Engineer: The target is the c-di-GMP-binding flagellar brake protein YcgR from Marinobacter, possibly just one domain of it: MQVNAGIQITDSSGETFTGTCIDLSATGMQLLVDRPMEVGATLSTRMDSADAQVAALETECEVMRCQQQDDGYLLGVNITRLAQ

The starting design is an antibody Fv, numbered sequentially along each chain: VH: EVQLQQSGPELVQPGASVKISCKTSGYTFEKLVIHWVKQSHGKSLEWIGGIIPLYEFASYKQSFKDKATLTVDKSSSTAYMELNSLTSEDSAVYYCATDGLLYWGQGTLVTVSA VL: DILLTQSPAILSVSPGERVSFSCRASQSVGRNLHWFQQRINGSPRLLIEYANRLLSGIPSRFSGSGSGTDFTLTINSVESEDIADYYCQQNTVRGITFGSGTKLEIK

A model of the two together, with the target as the first chain:
Amino acid sequence: MQVNAGIQITDSSGETFTGTCIDLSATGMQLLVDRPMEVGATLSTRMDSADAQVAALETECEVMRCQQQDDGYLLGVNITRLAQ
Amino acid sequence: EVQLQQSGPELVQPGASVKISCKTSGYTFEKLVIHWVKQSHGKSLEWIGGIIPLYEFASYKQSFKDKATLTVDKSSSTAYMELNSLTSEDSAVYYCATDGLLYWGQGTLVTVSA
Amino acid sequence: DILLTQSPAILSVSPGERVSFSCRASQSVGRNLHWFQQRINGSPRLLIEYANRLLSGIPSRFSGSGSGTDFTLTINSVESEDIADYYCQQNTVRGITFGSGTKLEIK
């Protein structure tokens, strides 16, 4: 599913930054971010919905791929569990 | 650690439907992502789809979009897969798995009789 | 879709021998390649994630290597309990793919 929405990302050191969620499925996401990430790194994410009746999507993810692009890094991440 | 207990074997006729259950324990069901995998006799594993119970959001492999339906019952911590319009090609062992593919159910044998 | 091809289909070795399983991806998957063991009548068991990361509780005789398109699972000294089918697996955001499998037999 194409999303193209802002997403808050927290890395294993606890640093929080913003990226763009390009694509979403039950298995994972594609995220466009401003920094490289190691394959196997864990991330926490939060993506708010424009619809106030829909809960924010909060996930625990692992980085599967990191590909440099002209304006950032395209991450493929695997959703391992949802966060509370 | 998560435990996944699947429903027992099914013997069904062609054209019928079957619904397989996967009961979870050992973790909060709504925090899981549940995957379903097919294994035909003597063949490799095929991912069917996955579901996020909290949102009841399912994604499917393209070849299974018209074959399988993934649902959940949050009150019983159980995931379900329904297979419709069964043919002999649907005879297989079906697994549920979670936490990536770390924890697996024991498998459910579905046999479609001629 | 990414096709994962495993070779050979059957490996037959004596106890104590070193054995290697090959997995080739139809396009680069980086290090996003994982290995599973499945004993007869058992469910799949994750052994190695991200090409070379051995899971807790898996014997150290198992190891993995490779990146891109060519990957190898190695058992340094095969034991009888290692009789099983072995599968490679990769993820994309659009889905999960398994390899064709390699059966390990002990002479």
């Amino acid at each position: 599913m194409q999303v193209n929405a802002g997403i808050q990302i927290t890395d294993s050191s606890g640093e929080t930054f913003t990226g763009t969620c390009i694509d979403l499925s039950a298995t994972g996401m594609q995220l466009l971010v401003d920094r490289p990430m190691e394959v196997g790194a864990t991330l926490s994410t939060r993506m708010d919905s424009a619809d106030a009746q829909v809960a924010a999507l909060e996930t625990e993810c692992e980085v599967m791929r990191c590909q440099q692009q002209d304006d950032g890094y395209l991450l493929g991440v695997n959703i391992t569990r949802l966060a509370q | 650690e998560v435990q996944l207990q699947q429903s027992g074997p099914e013997l069904v006729q062609p054209g019928a439907s079957v619904k397989i259950s996967c009961k979870t324990s050992g973790y909060t069901f709504e925090k899981l992502v549940i995957h379903w995998v097919k294994q035909s006799h003597g063949k490799s594993l095929e991912w069917i789809g996955g579901i996020i119970p909290l949102y009841e959001f399912a994604s499917y492999k393209q070849s299974f979009k018209d074959k399988a339906t993934l649902t959940v019952d949050k009150s019983s911590s159980t995931a379900y897969m329904e297979l419709n319009s069964l043919t002999s090609e649907d005879s297989a062992v079906y697994y549920c798995a979670t936490d990536g593919l770390l924890y697996w159910g024991q498998g459910t044998l579905v046999t479609v009789s001629a | 879709d990414i096709l994962l091809t495993q070779s050979p289909a059957i490996l037959s070795v004596s106890p104590g021998e070193r054995v290697s399983f090959s997995c080739r991806a139809s396009q680069s998957v980086g290090r996003n390649l994982h290995w599973f063991q499945q004993r007869i009548n058992g469910s799949p068991r994750l052994l190695i994630e991200y090409a070379n990361r051995l899971l807790s509780g898996i014997p150290s005789r198992f190891s993995g290597s490779g990146s891109g398109t060519d990957f190898t699972l190695t058992i340094n000294s095969v034991e009888s309990e290692d009789i099983a089918d072995y599968y490679c697996q990769q993820n994309t955001v659009r889905g999960i793919t398994f390899g064709s499998g390699t059966k390990l037999e002990i002479k």

How does it sit?

Analyst: VL CDR-L3 and VH H35, W47 and S59 gather around target S25, A26 and T27. CDR-H2 reaches target A55, L57 and L82, while CDR-H1 and CDR-H3 meet target R81. VL Y50 lies against target E62 and M64. All structures and outcomes here are computed predictions, with nothing measured.

Engineer: What does VH Y27L do in CDR-H1?

Analyst: It scores level with the start, which remains the running best. Tyrosine rests on target R81, whereas leucine finds no lasting partner, and VH K31 loses its backbone hydrogen bond to target L82. Those contacts appear dispensable.

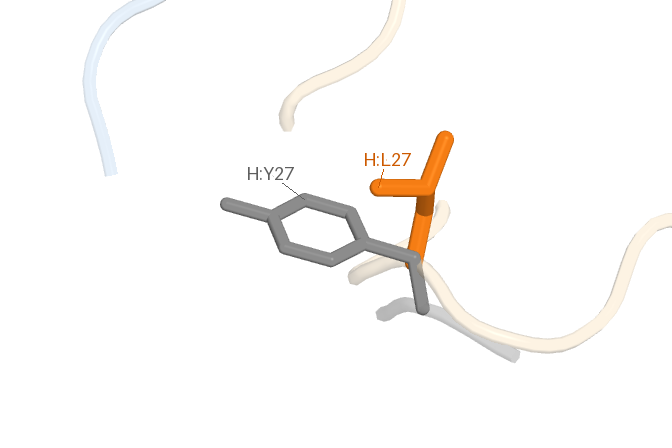
VH Y27L, with no target residue near enough to draw; close-ups show old side chains in gray, new ones in orange and target residues in blue. In every panel, a dashed line is a polar contact in that particular model; the discussion ignores those that don't recur across predictions.

Engineer: And VH Y55E, in CDR-H2?

Analyst: Predicted binding is weaker. Tyrosine covers target A55 and L57 and hydrogen-bonds to the target A56 backbone, and glutamate keeps none of this. A charge probably suits that nonpolar patch poorly.

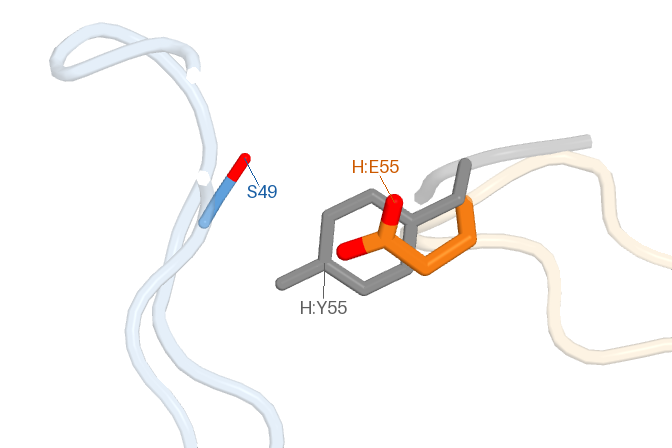
VH Y55E with target S49.

Engineer: What about VH Y55D with VL Y50E/R94L?

Analyst: The predicted effect is strongly negative, and no reliable binding arrangement emerges. Two interface tyrosines go, including VL Y50, which touches target V39, G40, E62 and M64. VL R94 only grazes the target beforehand. An acid beside target E62 could be repelled, but no single mutation can be blamed.

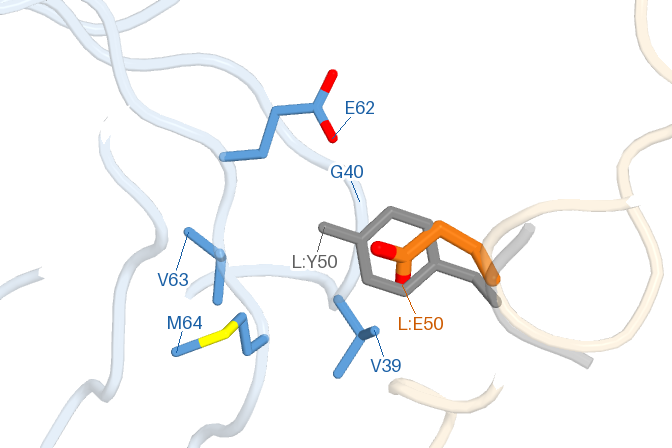
VL Y50E laid onto the earlier pose, with target V39, G40, E62 and M64.

Engineer: How does VL T92D fare in CDR-L3?

Analyst: It is predicted to stabilize the complex and becomes the running best. The backbone hydrogen bond to target T27 survives, and aspartate adds a salt bridge with target R65, the likely source of the gain.

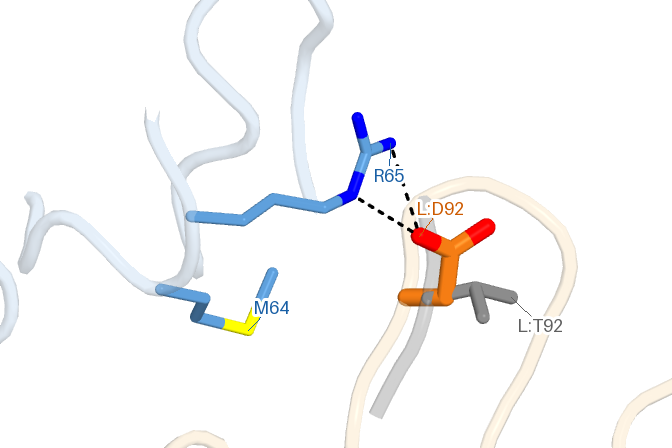
VL T92D with target M64 and R65.

Engineer: On that background, what do VH V33I and VL N91M/V93E do?

Analyst: This design scores far above the running best and replaces it. VL E93 keeps valine's backbone bonds to target S25 and T27 and adds a salt bridge with target R65. VL M91 lies against target T27 and N78, where asparagine met target M64. VH I33 reaches target L82, whereas valine only skims the surface. The pose also shifts, with VL N32 gaining a hydrogen bond to target E62 and VH Y27 leaving target R81, so the credit stays shared.

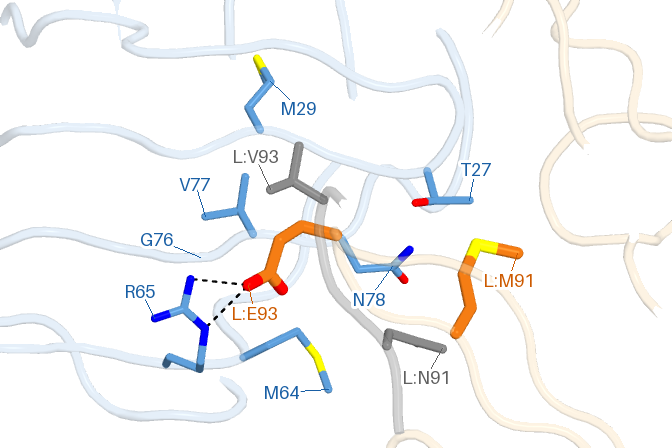
VL V93E/N91M with target T27, M64, R65 and N78.

Engineer: What happens with VH Y27R/L32A/G100K?

Analyst: Predicted binding is essentially unchanged, so they are not kept. VH K100 leans on target T80, which glycine only brushed. Before and after, VH position 27 has no stable partner and VH position 32 hardly reaches target L82.

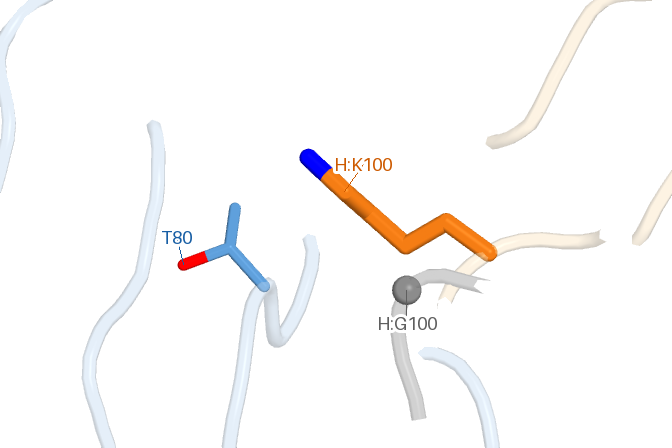
VH G100K with target T80.

Engineer: And VH Y55L?

Analyst: It is expected to be a stronger binder and is carried forward. In the shifted pose, tyrosine touches target L24, V54 and L57, while leucine keeps only L57. The contacts don't explain the gain, though a compact hydrophobe may fit this patch more comfortably.

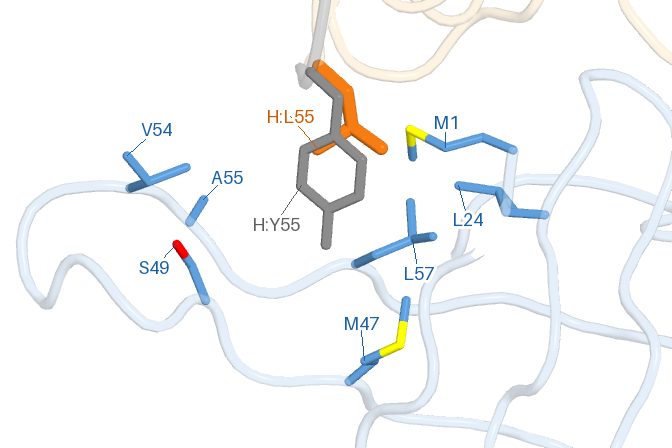
VH Y55L with target L24, V54, A55 and L57.

Engineer: What does VL G95P do in CDR-L3?

Analyst: It is predicted to destabilize the complex severely. Glycine's backbone hydrogen bond to target T27 disappears, and several VH contacts rearrange. Proline has no amide hydrogen and restricts the backbone, so the loop may need a shape that glycine allows.

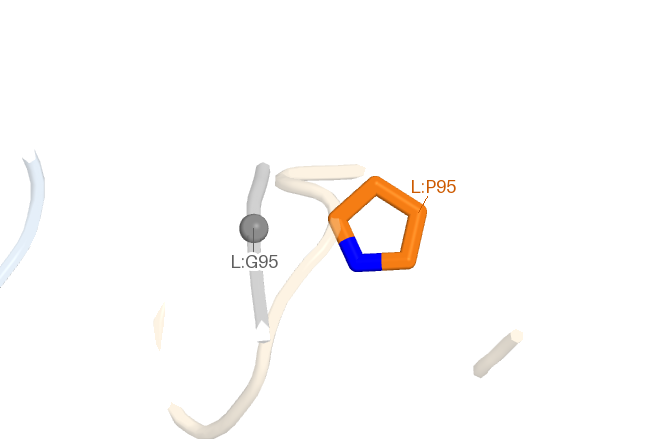
VL G95P, with no target residue near enough to draw.

Engineer: How about VH Y27S?

Analyst: The predicted effect is neutral, and the running best stands. Tyrosine now hydrogen-bonds to target Q84, and serine drops that bond. This position again seems to contribute little.

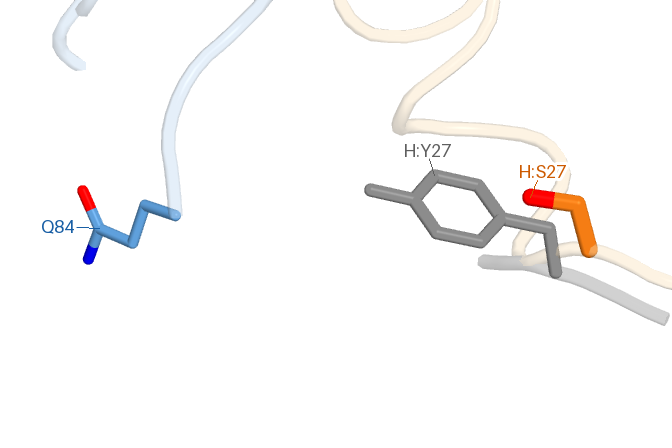
VH Y27S with target Q84.

Engineer: What of VH G50L/L54E with VL G95Q?

Analyst: Predicted binding is much weaker. The pose shifts, with VH L50 pressing on target A26 and T27 where glycine left room. VH position 54 moves from target L57 to L82, and VL position 95 loses its bond to target T27. Crowding, a charge on a nonpolar surface and the altered loop could each contribute.

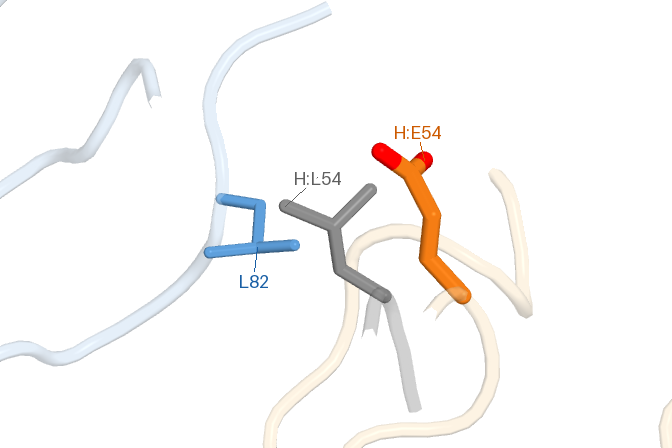
VH L54E with target L82.

Engineer: And VL G30N, in CDR-L1?

Analyst: It scores about even with the running best and is not adopted. Asparagine reaches target V39 where glycine has no regular contact, but that extra touch apparently adds little.

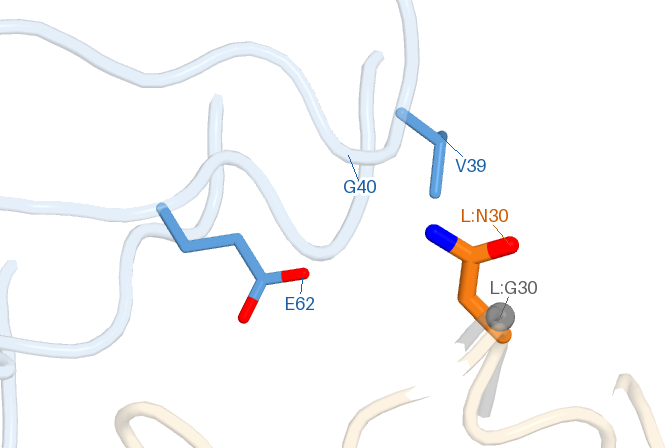
VL G30N with target V39, G40 and E62.

Engineer: What does VH I33F do?

Analyst: The predicted effect is negative. The ring trades isoleucine's contact with target L82 for target A26, L57 and I79. Meanwhile VH L55 leaves target L57, and VL N32 loses its bond to target E62. The extra bulk plausibly unsettles the surrounding fit.

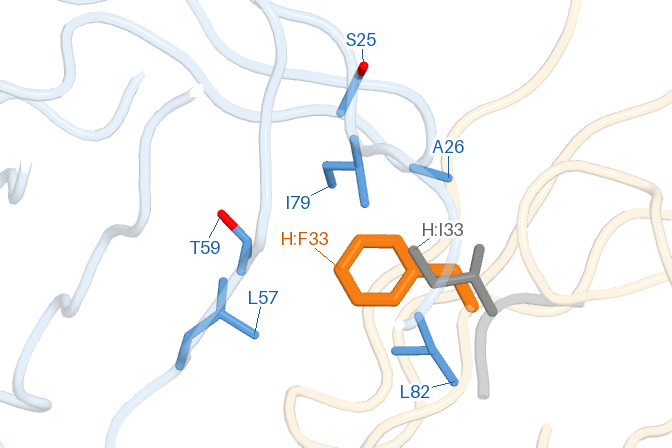
VH I33F with target A26, L57, I79 and L82.

Engineer: How does VH S59N fare in CDR-H2?

Analyst: It scores below the running best. Both residues sit against target S25 and hydrogen-bond to the target A26 backbone, so the contacts leave the drop unexplained. Space may be tight.

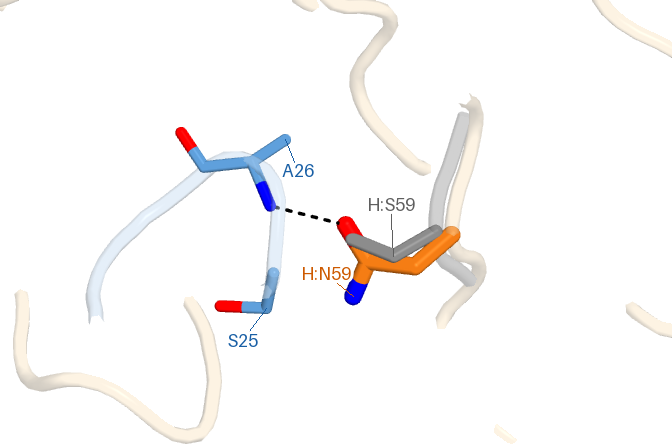
VH S59N with target S25 and A26.

Engineer: And VH I52A?

Analyst: This design is expected to be a far weaker binder. Isoleucine covers target A26, whereas alanine merely grazes target L82. A new salt bridge from VH D99 to target R81 doesn't compensate. Shortening the side chain probably leaves a gap in the nonpolar packing.

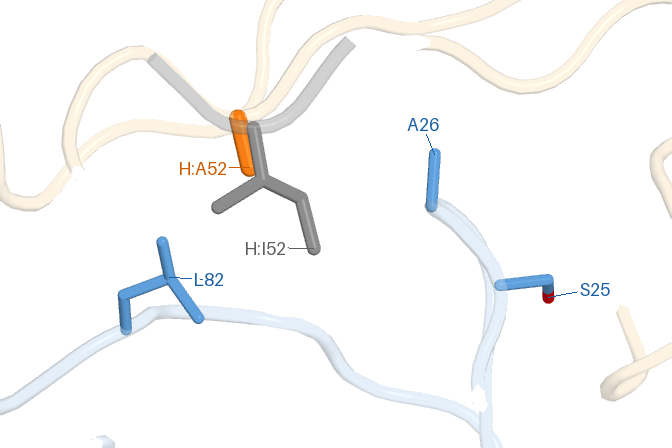
VH I52A with target S25, A26 and L82.

Engineer: What about VH L54I?

Analyst: Predicted binding holds steady, and leucine stays. The contact moves from target L57 to A55, suggesting that either branched hydrophobe can serve along this loop.

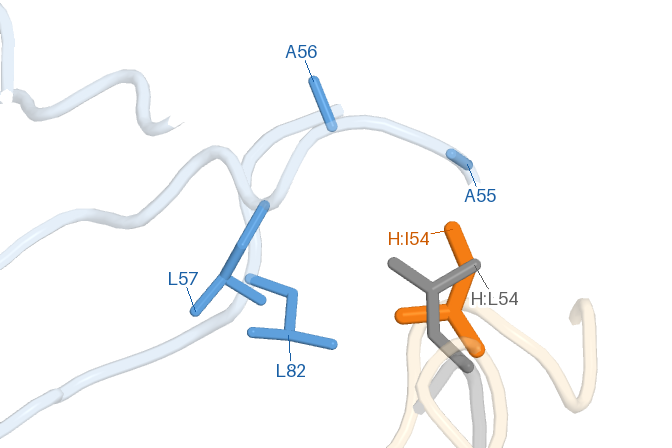
VH L54I with target A55, A56, L57 and L82.

Engineer: What happens with VH F57L?

Analyst: It scores on a par with the running best, which is retained. Leucine meets target M1, L24 and S25 just as phenylalanine does, so the aromatic ring seems optional.

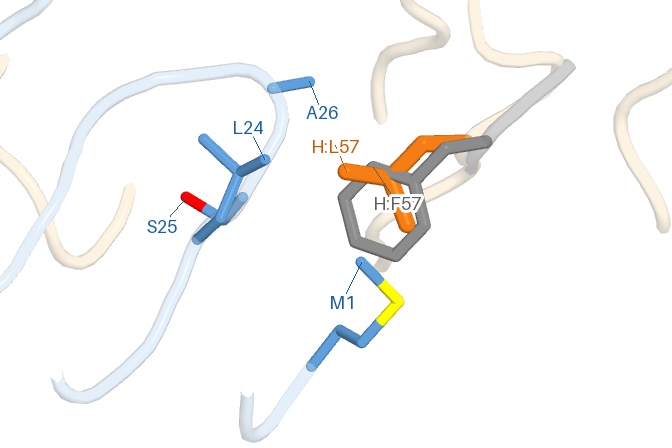
VH F57L with target M1, L24 and S25.

Engineer: And VL M91H?

Analyst: The mutation is predicted to destabilize the complex. Histidine gains a hydrogen bond to target N78 but gives up methionine's packing on target T27. VL N32 also loses its bonds to target E62 and N78, so one new bond appears to cost a small network.

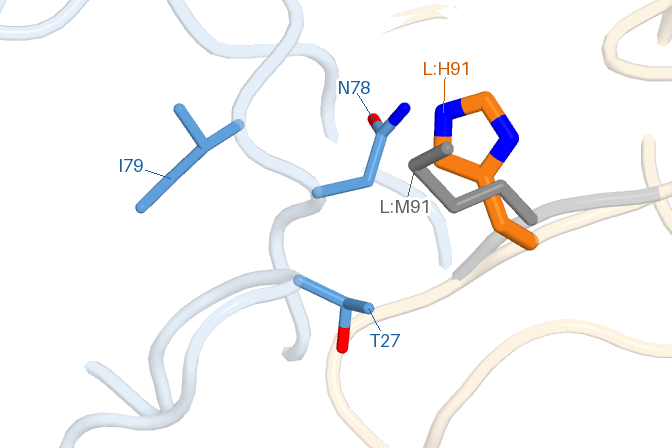
VL M91H with target T27, N78 and I79.

Engineer: What does VH S59R do?

Analyst: Predicted binding is far weaker. Arginine stays against target S25, forms a salt bridge with target D23 and bonds to the target L24 backbone, but loses serine's bond to target A26. Together with the asparagine result, this suggests that small size matters here more than added polar contacts.

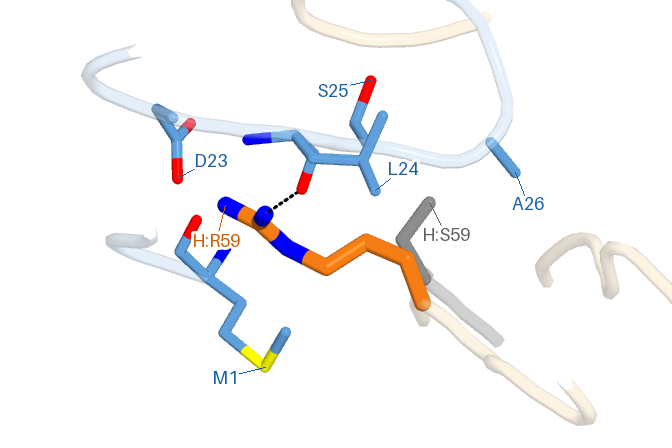
VH S59R with target D23, L24, S25 and A26.

Engineer: Which design comes out best overall?

Analyst: The one carrying VH V33I/Y55L and VL N91M/T92D/V93E. It scores far above the start, with a confidently predicted interface: VH: EVQLQQSGPELVQPGASVKISCKTSGYTFEKLIIHWVKQSHGKSLEWIGGIIPLLEFASYKQSFKDKATLTVDKSSSTAYMELNSLTSEDSAVYYCATDGLLYWGQGTLVTVSA VL: DILLTQSPAILSVSPGERVSFSCRASQSVGRNLHWFQQRINGSPRLLIEYANRLLSGIPSRFSGSGSGTDFTLTINSVESEDIADYYCQQMDERGITFGSGTKLEIK

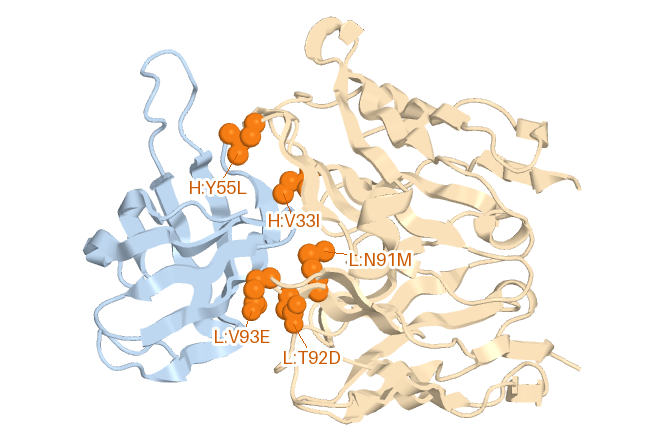
The whole final complex, with the target in pale blue, the binder in pale orange and side chains that differ from the start as orange spheres.

Engineer: So what does this target want from a binder?

Analyst: The predictions favor a close fit around target S25, A26 and T27. That means backbone hydrogen bonds from VL D92, E93 and G95, a small polar serine at VH 59, and isoleucine's nonpolar bulk at VH 52.

They also favor acidic CDR-L3 side chains near target R65. VL D92 helps on its own, although VL E93 holds that salt bridge in the final design. Methionine at VL 91 fits against target T27 and N78, alongside VL N32's bonds to target E62 and N78.

Toward target L57 and L82, medium-sized aliphatic residues are preferred at VH 33 and 55. VH 54 and 57 each accept another hydrophobe, while VH 27 and VL 30 tolerate the changes tried.

The predictions argue against an acid at VH 55, proline at VL 95, histidine at VL 91, enlarging VH 33 or 59 further, and shrinking VH 52. A new hydrogen bond or salt bridge does not appear to repay a disturbed fit.